# Side-chain preferences of a nanobody against an NTR domain-containing protein

The site on this NTR domain-containing protein from Adineta steineri is built largely of β-strands, with aliphatic side chains lying among polar and charged ones. A binder must cover the nonpolar surface without stranding polar groups that give up their water. All structures and binding effects described here are computed, and none has been measured.

Target sequence: MMYSLLLFTVLIGSTISCKCAMHPALNEDFQKTHTIFMGSVVSKSQSPTLIDAVEYTMKVEEAYKGTSVGAILIVRARVNGASCGIGDISVGDHWQMWLSEDGTTNSCTRSTSDINENRAELQQLANQ

Starting nanobody: QVQLQESGGGLVQAGGSLRLSCAASGNIPNIVLTGWYRQAPGKERELVASISSDGDTFYADSVKGRFTISRDNAKNTVYLQMNSLKPEDTAVYYCAAYARPDGGDPARAYRLKAYWGQGTQVTVSS

Computed backbone of the complex, before any changes:
Amino acid sequence: MMYSLLLFTVLIGSTISCKCAMHPALNEDFQKTHTIFMGSVVSKSQSPTLIDAVEYTMKVEEAYKGTSVGAILIVRARVNGASCGIGDISVGDHWQMWLSEDGTTNSCTRSTSDINENRAELQQLANQ
Amino acid sequence: QVQLQESGGGLVQAGGSLRLSCAASGNIPNIVLTGWYRQAPGKERELVASISSDGDTFYADSVKGRFTISRDNAKNTVYLQMNSLKPEDTAVYYCAAYARPDGGDPARAYRLKAYWGQGTQVTVSS
């Protein structure tokens, strides 16, 4: 009984957990990603169609790909880590965002609250 | 076509108050955010305050506690109450509204359509 319960629990945990492939090299990931920027959250709302998802309205402060400084964008992401969510971001927070064409991101992307991560190379890639 | 029109700008002494209004000439469907930008001579345009469709507000640090954004949905009008004005607040103030594209389809949800007013001058004398 104990082994059966442990095996069942382990299998359920494995099927629920978020698992990510390794990121491509930065330049390859840049070429494959639709929109990349650093910006601040000016508002947020619960997604009306996706459970455990938030829509963040963001102001672009530095644009690397697919947008321009001063643009206002919607970023969609789940909250829960088991769903590859990025947590619950607050109004006023700054993030570096890596978005799919539909404006979504997740914890398997390079999206990060460390806005200085790879910043110099991103600026160089943006200028090409 | 729908236009935004600012009003309420002018000349005021430091410490004074002004209330800016932004009215739309028609209905803009699917608004996500309405805000006030300002541009002083020789400076880049900056977001001063915004209000979301859900009523969430954002303020630049330079205006927190002095400026208040509000909305009257019945009049399709957004206001910026500006108190304790300083000479540094001198700028052209622009209203902007951001809406989801036609159809409201989330396939392009992150690409908002922007509507701009022509701007109203605010001048704060010392």

Numbering is sequential along each chain, not by an antibody scheme, and every change is in the nanobody. Initially its V32, L33, F58, Y98, Y110 and L112 cover target V42, I72 and I74 between them. This design is the first running best, and each round modifies the running best and is compared with it.

## The V42 surface and the middle of CDR3

In the first round, L33R+D54L+F58Y is predicted to weaken binding greatly. No reliable pose emerges. L33 in CDR1 lay against target V42 and I72, and F58 in CDR2 against V42, while D54 only grazed target S45. Placing a charge on that nonpolar surface is a plausible cause, though the three changes cannot be separated.

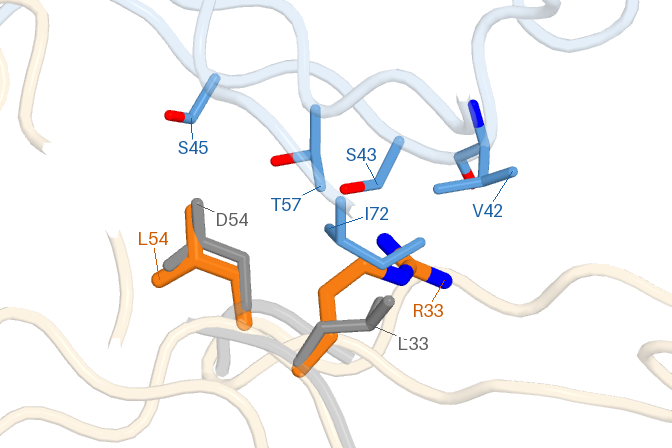
L33R and D54L near target V42, S45 and I72, with the variant overlaid on the earlier pose, old side chains gray, new ones orange and target residues blue. Here and below, any dashes link polar atoms that lie close in one sampled model; the text goes by what most predictions agree on, which may be fewer bonds.

R108E, in CDR3, leaves predicted binding essentially unchanged. Neither side chain holds a steady contact with the target, which probably explains the indifference to charge reversal. The starting design is retained.

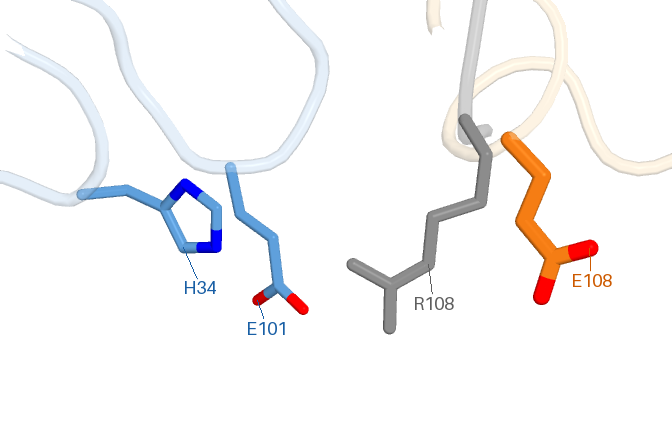
R108E with target H34 and E101.

A107N+A109L+R111E is predicted to strengthen binding and becomes the running best. A109 scarcely reached target I74, whereas leucine settles against target T35, L99 and G103 and forms a backbone hydrogen bond with E101. E111 replaces glancing contacts with a hydrogen bond to target T67 and packing on A71 and L73, while N107 stays marginal. The nanobody's L112 also gains a backbone bond to target I72, although its V32 and Y110 lose some packing. The broader CDR3 footprint may explain the gain, but the credit belongs to the set.

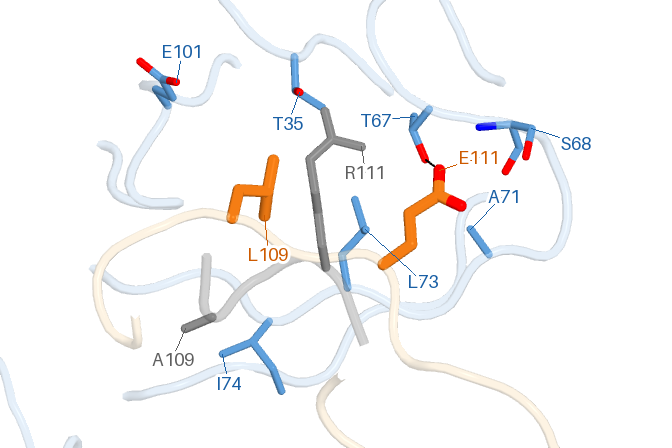
A109L and R111E among target T35, T67, A71, L73 and E101.

With D56S+N107S+R108K, predicted binding weakens sharply. R108 has by now acquired a salt bridge to target E101, which lysine fails to keep. S56 in CDR2 loses aspartate's light touch on target S43 and K44, position 107 remains peripheral, and the nanobody's F58 comes off target V42. No single loss can be blamed.

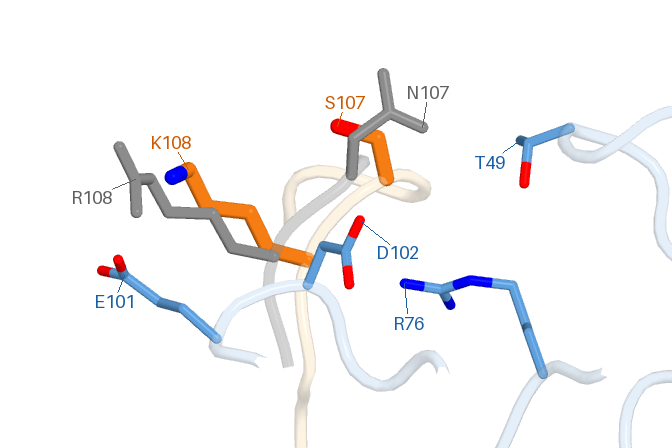
N107S and R108K near target R76, E101 and D102.

V32L+D54S+E111M is expected to weaken binding. Methionine gives up the glutamate's hydrogen bond to target T67 and its packing on A71 and L73, while positions 32 and 54 barely meet the target in either form. The losses at 111 are the most visible explanation, although that change is not isolated.

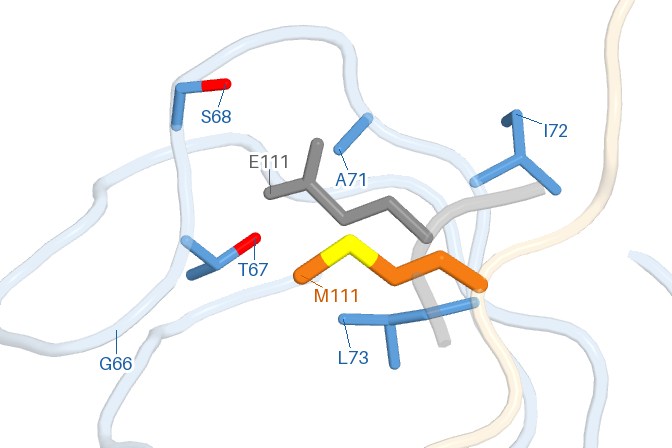
E111M beside target T67, A71 and L73.

## The strand carrying I72 and I74

Y98F strengthens predicted binding and is carried forward. Both rings rest on target I72, and the nanobody's V32 now packs against target T57. Removing the hydroxyl may spare a polar group an unfavorable place beside the isoleucine.

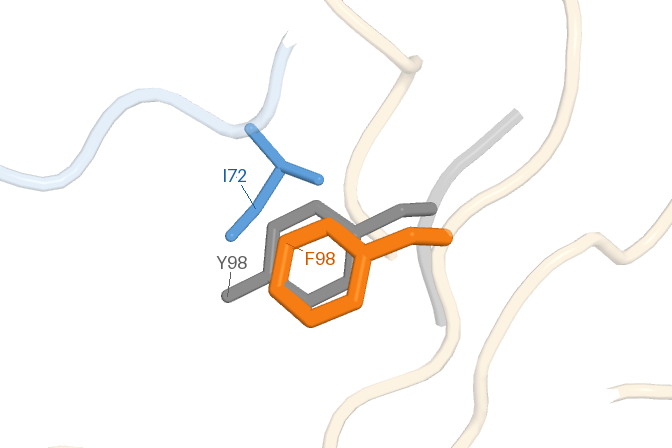
Y98F against target I72.

At the same position, F98Q is predicted to weaken binding severely. Glutamine still reaches target I72, but the V32 contact with target T57 disappears, as does a backbone bond between the nanobody's Y110 and target I74. A new hydrogen bond from the P106 backbone to target R76 evidently does not compensate. The order of phenylalanine, tyrosine and glutamine suggests a preference for a nonpolar ring.

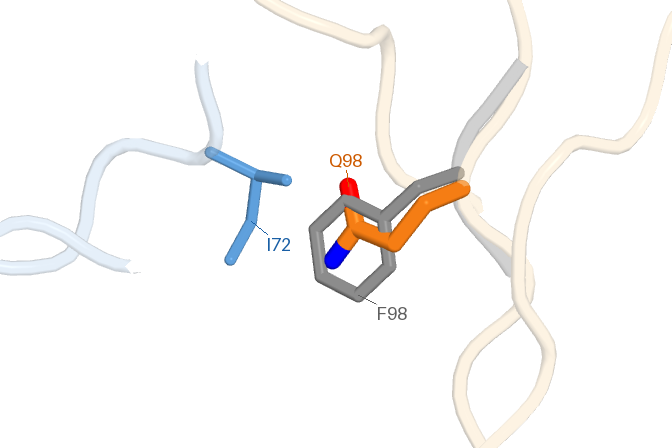
F98Q against target I72.

For D54M+Y110R+L112I, the prediction is much weaker binding. The complex has no dependable pose. Y110 and L112 previously made backbone hydrogen bonds to target I74 and I72, with L112 packing on both, while D54 was peripheral. Altering both strand-binding residues at once may upset this pairing, but their individual effects are unresolved.

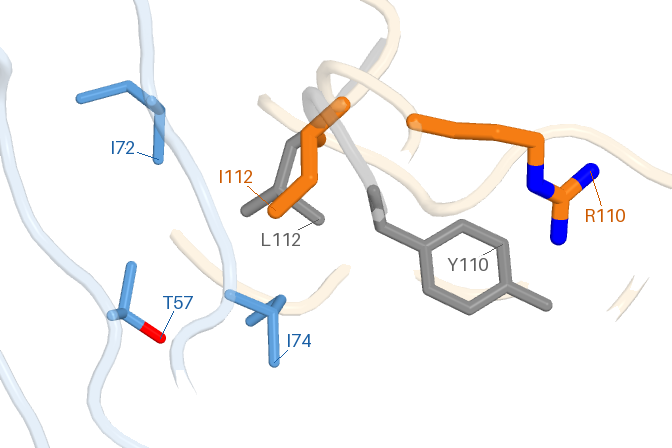
Y110R and L112I with target T57, I72 and I74.

Y110I is predicted to strengthen binding greatly, giving a new running best. Isoleucine keeps the backbone bond to target I74 and adds packing against it. Its β-branched side chain favors an extended backbone, which may suit pairing with a strand. Elsewhere, the nanobody's L109 gains target L73, and its D56 packs on target S43 and hydrogen-bonds to the K44 backbone. The improvement comes despite E111 losing its bond to target T67.

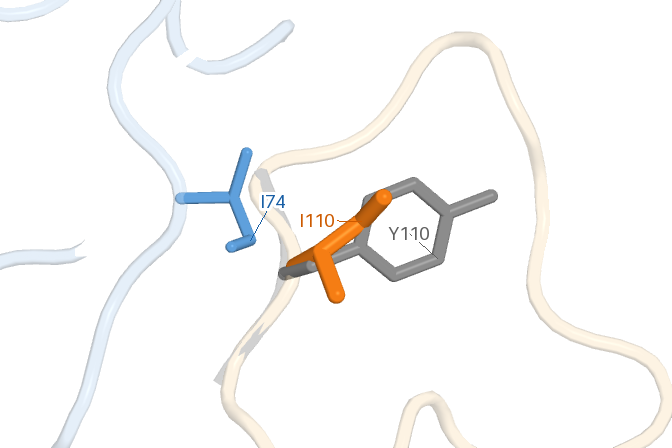
Y110I beside target I74.

## The CDR2 face and the flanks of the strand pairing

S50G, in CDR2, weakens predicted binding. Serine only brushed target V42, but with glycine the nanobody's D56 loses target S43 and K44, and its F58 loses V91. The effect seems indirect, perhaps because glycine loosens the support for CDR2.

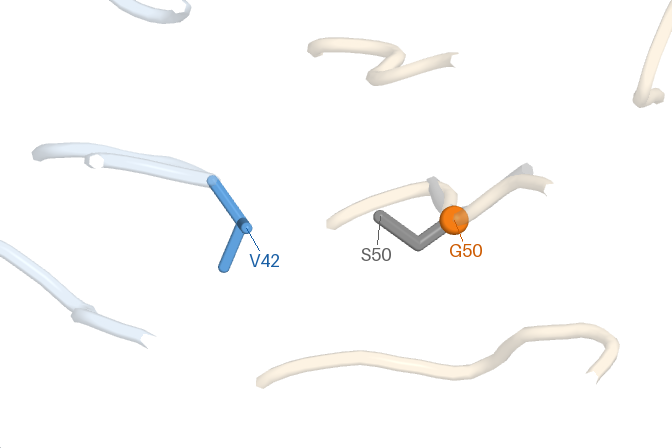
S50G near target V42.

P106S makes no appreciable difference to predicted binding and is not adopted. Proline barely met target R76, whereas the serine backbone hydrogen-bonds to it. An exposed bond of this kind may merely replace one with water.

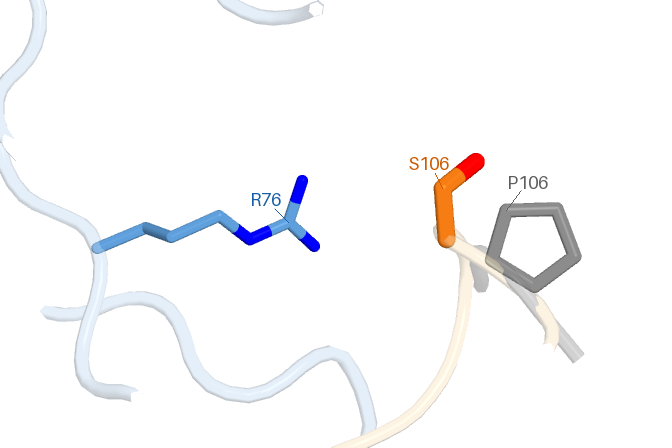
P106S near target R76.

F58V likewise leaves predicted binding about level, and phenylalanine stays. The ring spanned target V42, V91 and G92, while valine covers only V42, and the D56 bond to target K44 lapses. A small nonpolar contact with V42 appears sufficient.

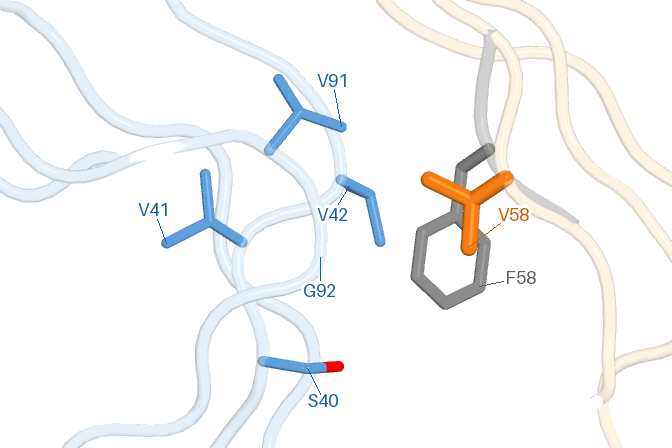
F58V with target V42, V91 and G92.

L112Y brings a large predicted weakening of binding. Tyrosine preserves leucine's contacts with target I72 and I74 and adds packing and a hydrogen bond at T57. However, the nanobody's L109 loses target L99 and its E111 loses target A71. The larger ring may gain its own contacts by displacing the neighboring loop.

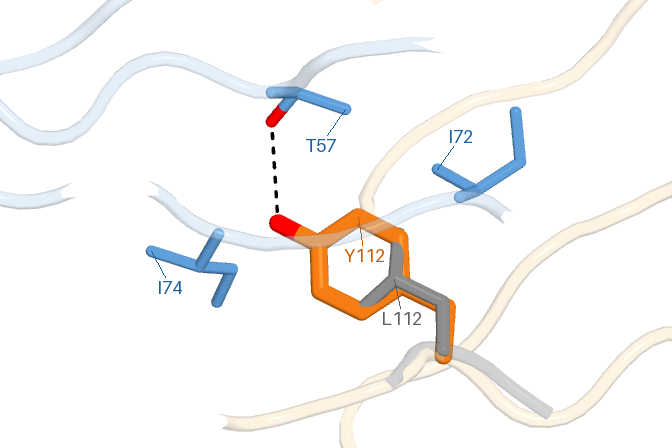
L112Y among target T57, I72 and I74.

F58T is predicted to weaken binding. Like valine, threonine retains only target V42, but here the nanobody's D56 loses target S43 as well as K44. Since valine and threonine are similar in shape, the hydroxyl beside a nonpolar surface is the likely liability.

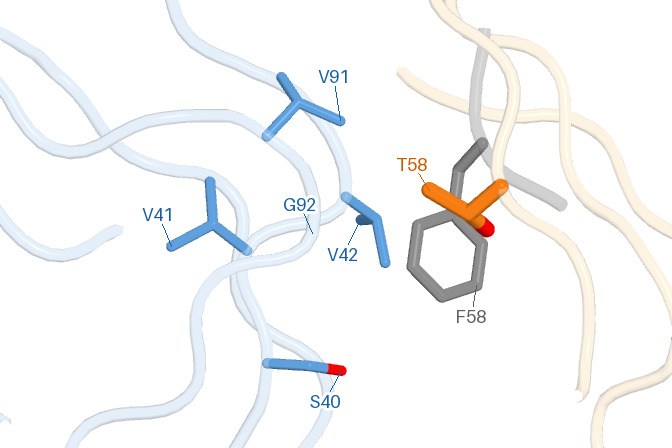
F58T with target V42, V91 and G92.

After R108A, predicted binding is much the same, and the running best stands. Alanine abolishes the salt bridge to target E101 and leaves only faint contacts. The ion pair therefore seems to contribute little, as is common for solvent-exposed charges.

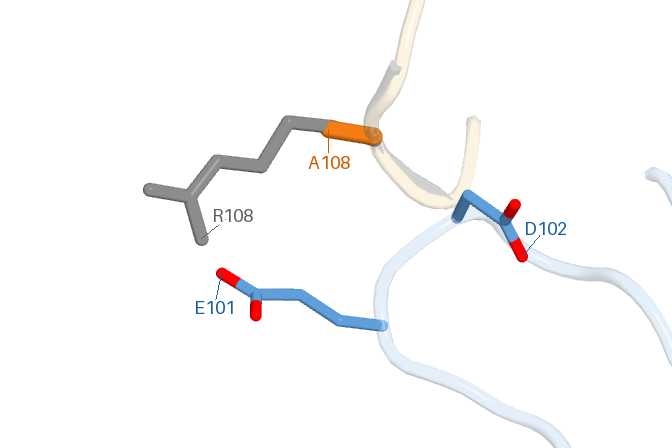
R108A near target E101 and D102.

## The rim and the surface around L73

V32Y+D56Q+R108Y is computed to weaken binding markedly. Y32, replacing a barely engaged valine, hydrogen-bonds to target E55 and packs on I74. Q56 keeps the bond to the target K44 backbone but loses packing on S43 and V91, and Y108 trades the salt bridge for packing on target E101. Given the neutral result with alanine, the lost salt bridge is an unlikely sole cause, and the contacts do not settle the matter.

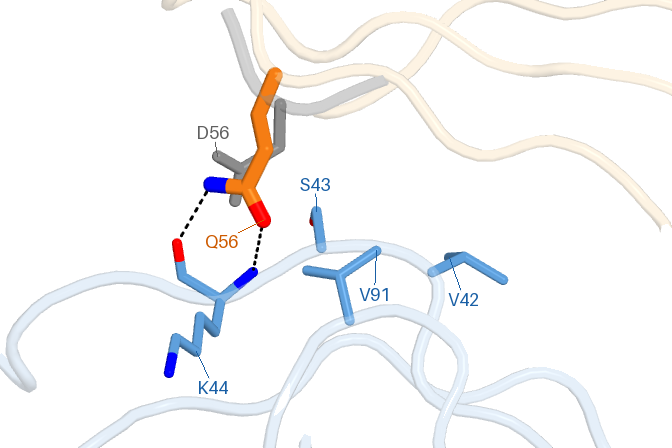
D56Q with target S43, K44 and V91.

L109F lowers predicted binding strength. Leucine sat among target T35, L73, L99 and G103, with a backbone bond to E101. Phenylalanine leaves these for packing on target I74 and a backbone bond to R76, apparently fitting the original space poorly. The nanobody's R100 comes close to the like charge of target R76, and CDR2 loses contacts too.

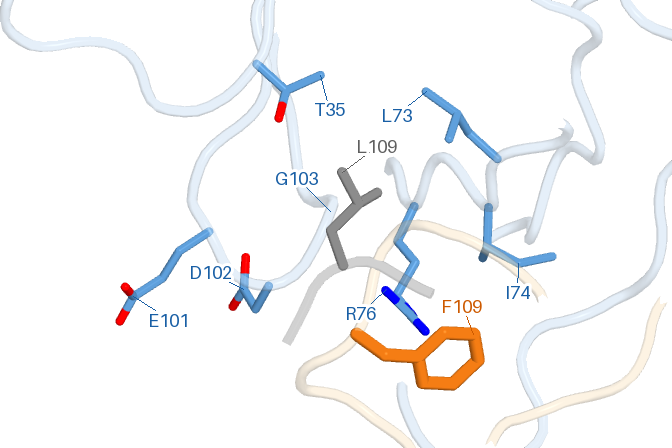
L109F among target T35, L73, I74, R76 and E101.

I110F is predicted to weaken binding substantially. The ring still packs on target I74, but the backbone bond is lost, along with the L109 contact to target L73 and the D56 contacts to target S43 and K44. Both phenylalanine and tyrosine trail isoleucine, suggesting that shape matters here beyond hydrophobicity.

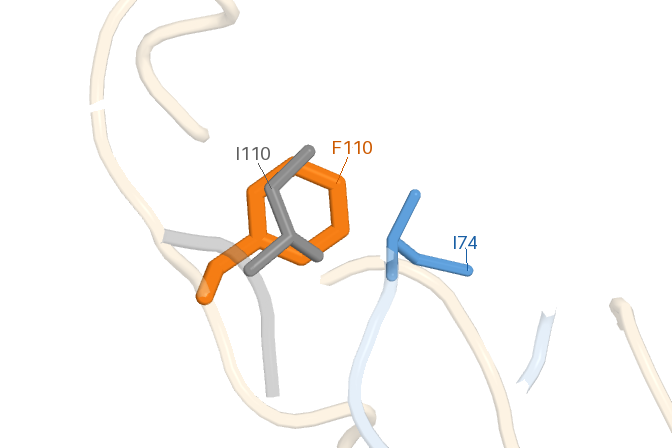
I110F beside target I74.

## What the site asks of a binder

The best design carries Y98F+A107N+A109L+Y110I+R111E. It has a confidently modelled interface and is predicted to bind far more strongly than the starting nanobody.

Final nanobody: QVQLQESGGGLVQAGGSLRLSCAASGNIPNIVLTGWYRQAPGKERELVASISSDGDTFYADSVKGRFTISRDNAKNTVYLQMNSLKPEDTAVYYCAAFARPDGGDPNRLIELKAYWGQGTQVTVSS

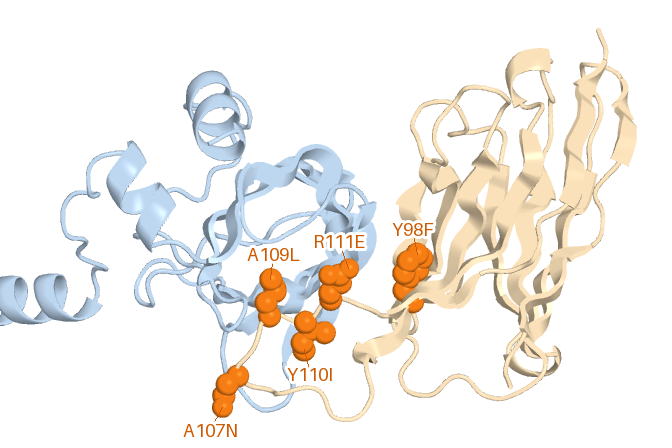
The final complex, with the target pale blue, the nanobody pale orange and side chains that differ from the start shown as orange spheres.

The predictions favor an interface carried by nanobody positions 109 to 112, with backbone hydrogen bonds to target E101, I74 and I72. They prefer leucine at 109 against target T35, L73, L99 and G103, isoleucine at 110 against I74, and leucine at 112 across I72 and I74. Glutamate at 111 packs on target A71 and L73, though its separate contribution is untested.

Around this core, they favor phenylalanine at 98 against target I72, a nonpolar residue at 58 against V42, and serine over glycine at 50. The nanobody's L33, L47, D56 and R100 complete the modelled interface at target V42, K59, K44 and E55 respectively, but none is varied alone. Positions 106 and 108 tolerate the single changes tried. The predictions argue against aromatic rings at 109, 110 and 112, against polar side chains at 58 and 98, and against adding a hydrogen bond at the expense of neighboring packing.